How can a binder grip a surface that mixes exposed aromatic rings with acidic side chains? The rings invite burial, while the carboxylates need water or a polar partner. This is the problem facing a nanobody against a beta-ketoacyl synthase-like N-terminal domain-containing protein from Pseudomonas. All structures and binding changes here are computed, not measured.

Target sequence: MLNNSTSPGFGHFQSDNTNKAPTLNFKIQDNRCDPLVSVALKALEGALSNTGESERSLQTAIFSVTDTGCQHHAKRVIDALATMRPRQAFFARGSAIMLSTYSSMAIGSHGPCLSMSGRGTAIALVLNLAKHFLTKGDCHRIILLCADQIDGALKASAVYFSSANTGEIDNLIEYSLDTDNVGLYAESIIQSFFSRENLV

Starting nanobody: QVQLQESGGGLVQPGGSLRLSCAASGFTDSIKAMRWYRQAPGEEREFVAFILIRSGRTNYADSVKGRFTISRDNGKNTLYLQMNSLKPEDTAVYFCVAPIEGEASSWGQGTQVTVSS

Co-folded model of the target and the binder:
Amino acid sequence: MLNNSTSPGFGHFQSDNTNKAPTLNFKIQDNRCDPLVSVALKALEGALSNTGESERSLQTAIFSVTDTGCQHHAKRVIDALATMRPRQAFFARGSAIMLSTYSSMAIGSHGPCLSMSGRGTAIALVLNLAKHFLTKGDCHRIILLCADQIDGALKASAVYFSSANTGEIDNLIEYSLDTDNVGLYAESIIQSFFSRENLV
Amino acid sequence: QVQLQESGGGLVQPGGSLRLSCAASGFTDSIKAMRWYRQAPGEEREFVAFILIRSGRTNYADSVKGRFTISRDNGKNTLYLQMNSLKPEDTAVYFCVAPIEGEASSWGQGTQVTVSS
């Protein structure tokens, strides 16, 4: 490998209304996903538009980190239990894994999906796993999604890595574990690491 | 707001040295890390060097390890990139970048480095 230092693809999106989902270019059959998932998918569209590669990749791993979870559907589960009318679909859609699985469906990927919480530590763990998958060749591409509800807004950042980006993976691991950053929401850590000017 | 200004670029022969500077002004207390990137004509930007401000930990792209050194002054307002044993493939525009807590990263204007005989 002669060069591992190219910039990864990056996208960010936020919605100041926790009940409003953004308009997506992805064709998603189940349009009842959590609003946080929709915000994450919009960030993912941004990350893919900057890579110059097809957004469909059969061997793409999708790892997500959320510390707040899919609160809209989590509340619906609680309300359904309070009225003795539980709905399995509400429970599934409130699961944090939906960040990764909806993204996998959106790009047609067959790679592994993982969702985790733990702020900067979780980011470092999933990035180390991402390096492992890229190095062994099990996946050619990794997507990191960080999505949280922060100060009344839904926010998400998406990063698209390949084997050409392992130097930046190392930098982001170090950044995420730094004492000034490790305690921030995962989305805030990722957003602060990448420049918005790159999305013009 | 943080403003970054690179300087120190120029034309140098292979094997030569240059020292780039990145001066930070504005709300510099929010700067937690800094990076140097470079971009050659028709190529994607690539990471060159990284430093965490508080701890001083550094990291380098494989292509520059042992030749380039990132550092900062005691006042923490100026970042340096010492480039030794320069090669034609180091020819690029060099940018400094600062991730800022709670905001998107700031980028400088860039400084041109040309390595040719």

Numbering runs sequentially along each chain and follows no antibody convention. Each variant makes swaps in the working design, the best nanobody so far.

Problem: R57K/S105P changes two loops. In CDR2, R57 forms a salt bridge with target E174. In CDR3, S105 hydrogen-bonds to the target backbone at S192, F193 and F194 and rests against S195. Is this variant worth synthesizing for tighter binding?

Solution: Yes, it is predicted to bind better and becomes the working design. K57 keeps the bridge and also lies against E174, while P105 gives up the hydrogen bonds and sits against F194 and S195. Binder E46, E101 and W107 gain contacts with target S5, L184 and L199, respectively. Proline may stiffen the loop, but neither swap can be credited alone.

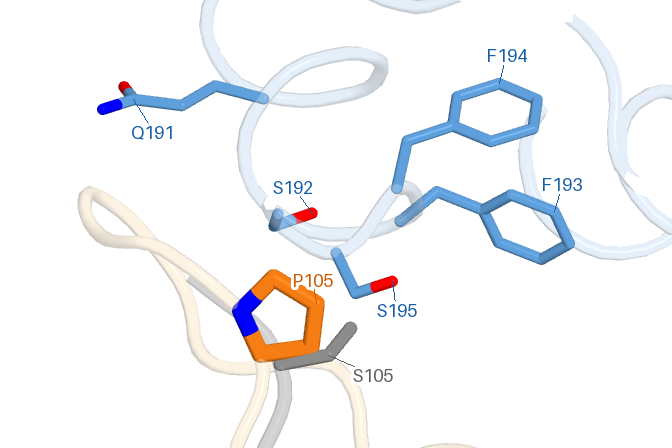
S105P beside target S192, F193, F194 and S195, with the old side chain gray, the new one orange and target residues blue. These views use one predicted model apiece and draw its polar contacts as dashes; the text follows the consensus of the predictions, so the two can differ.

Problem: F50M/G102D replaces a CDR2 ring lying against target N171 and F193, and a CDR3 glycine grazing target Q191 and S192. Is it beneficial, detrimental or neutral?

Solution: Strongly detrimental, the prediction says. No reliable binding arrangement emerges. Losing the flat ring or replacing flexible glycine with an acid could each be responsible.

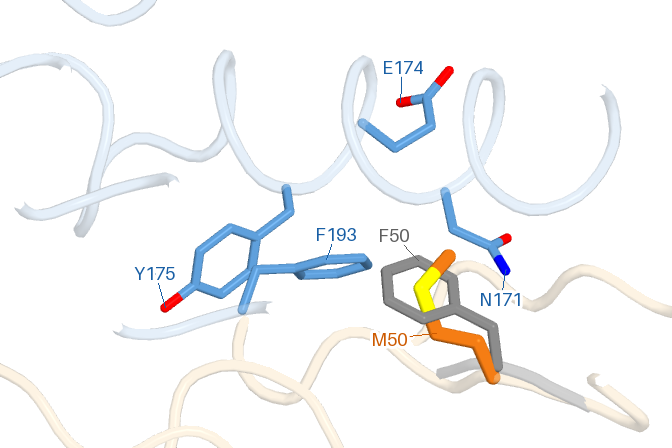
F50M with target N171, Y175 and F193.

Problem: R35L/F50I changes the same ring along with CDR1's R35, which pairs with target E168, leans on target F193 and hydrogen-bonds to its backbone. How would binding shift?

Solution: It would likely weaken sharply. The nanobody cannot be placed with confidence. Leucine cannot supply arginine's polar bonds, and both swaps disturb partners of F193, so either may contribute.

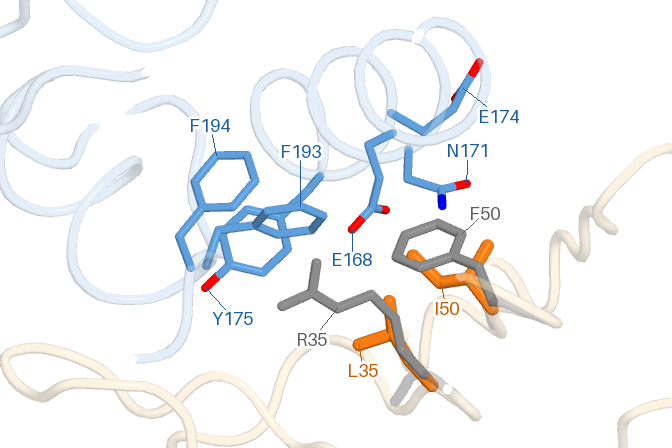
R35L/F50I with target E168, N171 and F193.

Problem: E101P replaces a CDR3 glutamate resting against target L184. Would you expect it to destabilise the complex?

Solution: No, the complex is likely stabilised, and the swap is kept. P101 retains the L184 contact. Its nonpolar ring plausibly suits leucine better, while restraining the loop and removing a negative charge near an acidic surface.

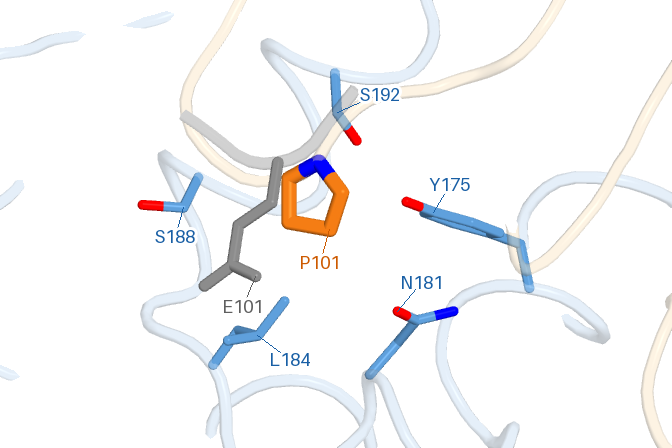
E101P with target N181, L184 and S188.

Problem: R35L/R54T removes the arginine holding target E168 and F193, plus a CDR2 arginine skimming target D178, T179 and D180. Is it worth making for a tighter grip?

Solution: Probably not; predicted binding looks unchanged, and the working design stays. The nanobody sits differently, however, with L35 against target T121 and L125 and T54 lacking a steady partner. The result therefore does not show that the original interface can spare R35.

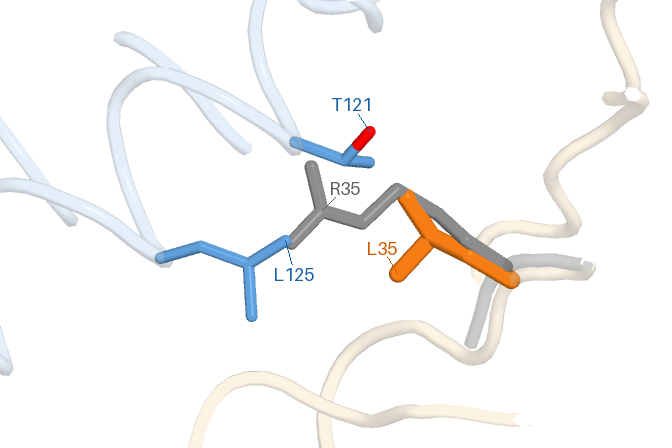
R35L with target T121 and L125.

Problem: P99Y replaces a CDR3 proline nestled against target Y175, S192 and F193. Which label fits: beneficial, detrimental or neutral?

Solution: Detrimental, by a large predicted margin. No dependable bound structure appears. Tyrosine is probably too bulky for the space beside the two target rings.

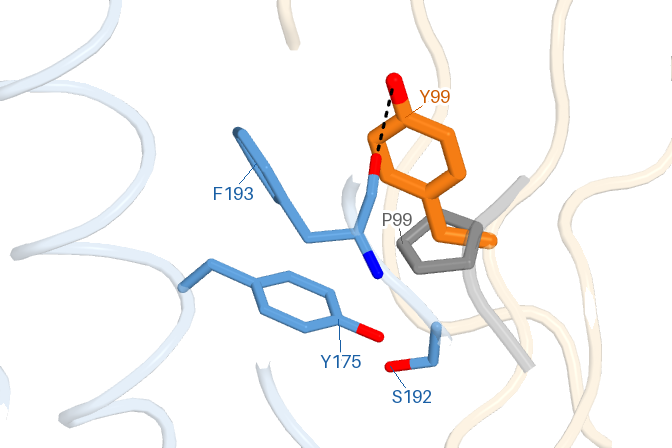
P99Y with target Y175, S192 and F193.

Problem: L52F/K57D alters CDR2, where L52 touches target E174 and D178 and K57 forms a salt bridge with E174. How would binding respond?

Solution: It would probably fall steeply. The modelled placement becomes uncertain. Aspartate likely turns attraction to E174 into repulsion, though crowding by phenylalanine could also matter.

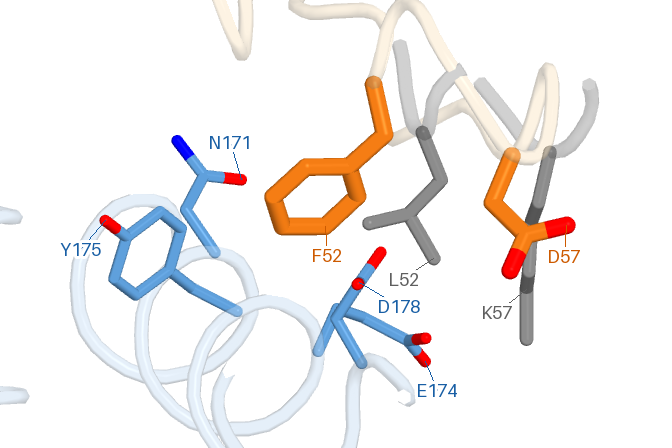
L52F/K57D with target E174, Y175 and D178.

Problem: R35T/A104E changes the partner of target E168 and F193, and a CDR3 alanine brushing target Q191. Should this destabilise the complex?

Solution: Yes, it is likely destabilised severely. The nanobody relocates: T35 grazes target T121, while E104 meets target L129 and H132, hydrogen-bonding to the latter. Losing R35 may release the original site, but its effect is not isolated.

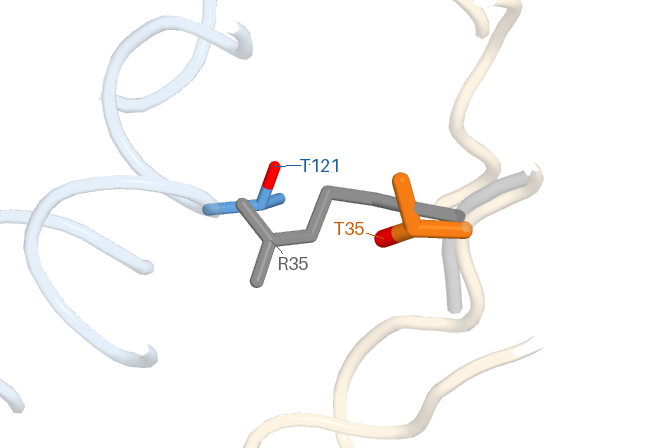
R35T with target T121.

Problem: L52M/G102L swaps the leucine against target E174 and D178, and the glycine lightly touching target S188, Q191 and S192. Does it merit synthesis for tighter binding?

Solution: Probably not; computed binding is about the same, and neither swap is kept. M52 adds target Y175 to its contacts, L102 only skims the surface, and binder P101 loses target L184. Small gains and losses may cancel.

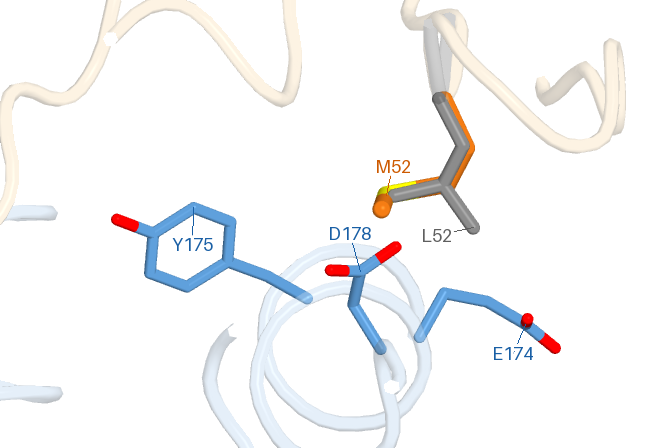
L52M with target E174, Y175 and D178.

Problem: A104S adds a hydroxyl to the alanine that just reaches target Q191. Is that beneficial, detrimental or neutral?

Solution: Neutral, as predicted, so alanine stays. S104 brushes target Q191 and S192, and framework Y37 loses its packing against target E168. Position 104 seems too peripheral for so small a change to matter.

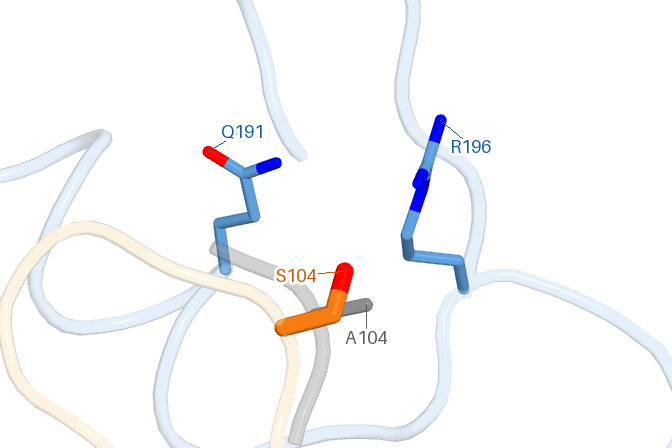
A104S with target Q191 and R196.

Problem: G102F puts a ring on the glycine bordering target S188, Q191 and S192. What would happen to binding?

Solution: It would likely become much weaker. No convincing complex forms in the model. Since leucine is tolerated here alongside L52M, glycine itself seems dispensable; the broad, rigid ring may simply be harder to fit.

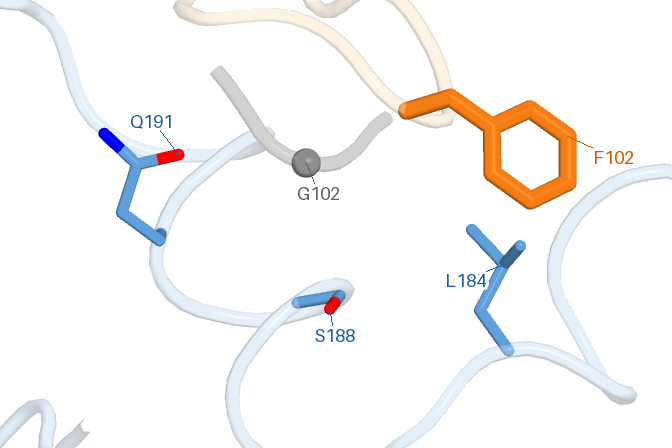
G102F with target L184, S188 and Q191.

Problem: R54K exchanges positive side chains where CDR2 loosely meets target D178, T179 and D180. Would you expect a less stable complex?

Solution: No, stability likely stays the same, and R54 remains. K54 makes a salt bridge with D180, but a pair like this may add little if water competes for both charges.

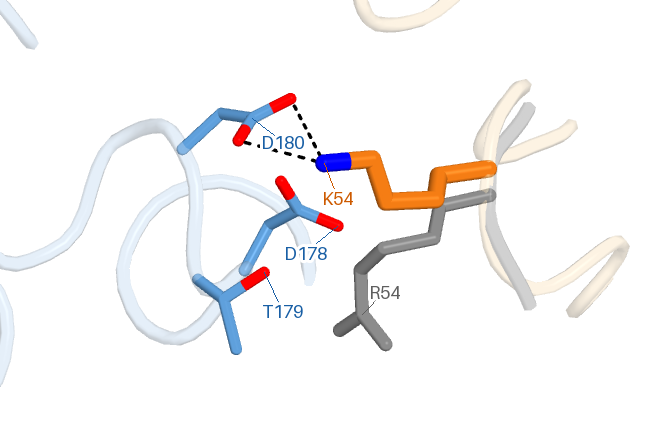
R54K with target D178, T179 and D180.

Problem: F50Y adds a hydroxyl to the ring against target N171 and F193. Is it worth synthesizing to improve binding?

Solution: No, it probably binds far worse. Its position on the target cannot be reliably modelled. This lone swap suggests a snug fit, with either no room or no hydrogen-bond partner for the hydroxyl.

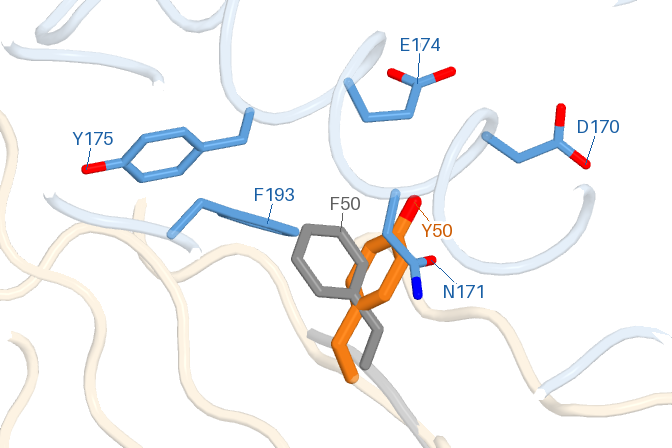
F50Y with target N171, E174, Y175 and F193.

Problem: F50M/G102R replaces the ring beside target N171 and F193, and the glycine near target S188, Q191 and S192. Would you call it beneficial, detrimental or neutral?

Solution: Heavily detrimental, by prediction. No trustworthy arrangement is found. F50M fares badly alongside either charge at 102, which casts suspicion on losing the ring, although position 102 might reject both charged residues.

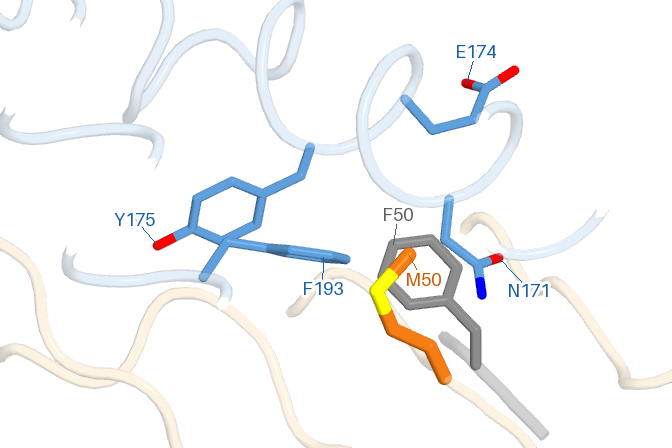
F50M with target N171, E174 and F193.

Problem: P99S/E103S replaces the proline against target Y175, S192 and F193, and a CDR3 glutamate grazing target Q191 and S192. How would binding shift?

Solution: It would probably strengthen, and both swaps are kept. S99 stays against Y175 and hydrogen-bonds to the S192 backbone, while S103 remains peripheral. Binder P105 gains target F193, and framework F47 loses target S5 and G167. The new bond and the removal of an acid may both help; their shares are unknown.

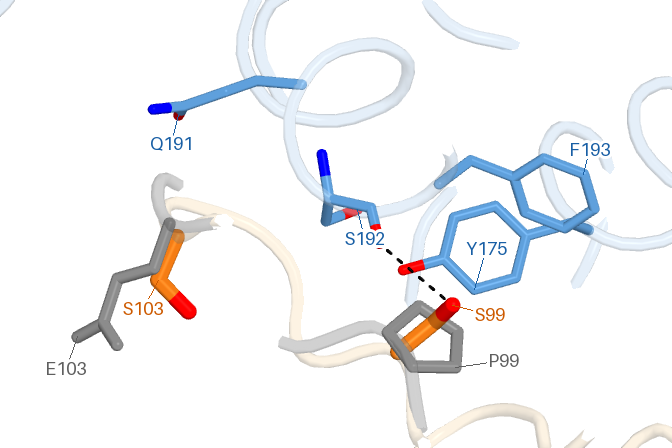
P99S/E103S with target Y175, Q191, S192 and F193.

The best design overall carries R57K/P99S/E101P/E103S/S105P. It is predicted to bind far better than the start, with moderate confidence in its modelled interface.

Final sequence: QVQLQESGGGLVQPGGSLRLSCAASGFTDSIKAMRWYRQAPGEEREFVAFILIRSGKTNYADSVKGRFTISRDNGKNTLYLQMNSLKPEDTAVYFCVASIPGSAPSWGQGTQVTVSS

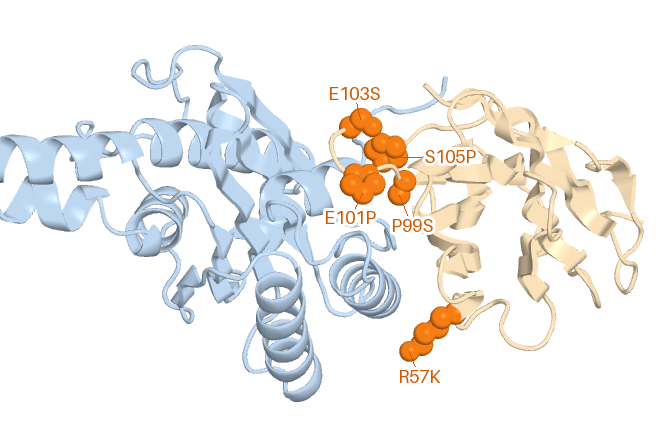
The whole final complex, with the target pale blue, the binder pale orange and side chains that differ from the start as orange spheres.

What does this target want from a binder? The predictions favor phenylalanine at binder position 50, against target N171 and F193, and arginine at 35, linking target E168 to the F193 backbone. Along the acidic stretch they favor positive partners, with binder K57 facing E174 and binder K32 and R54 facing D180. Lysine also serves at 54, and leucine, or perhaps methionine, suits 52.

In CDR3 they favor compact, uncharged residues: proline at 101 against target L184 and, on evidence from paired swaps, proline at 105 and serines at 99 and 103. They argue against tyrosine at 50 or 99 and phenylalanine at 102. Less directly, they also warn against removing R35, losing the ring at 50, or placing an acid opposite target E174.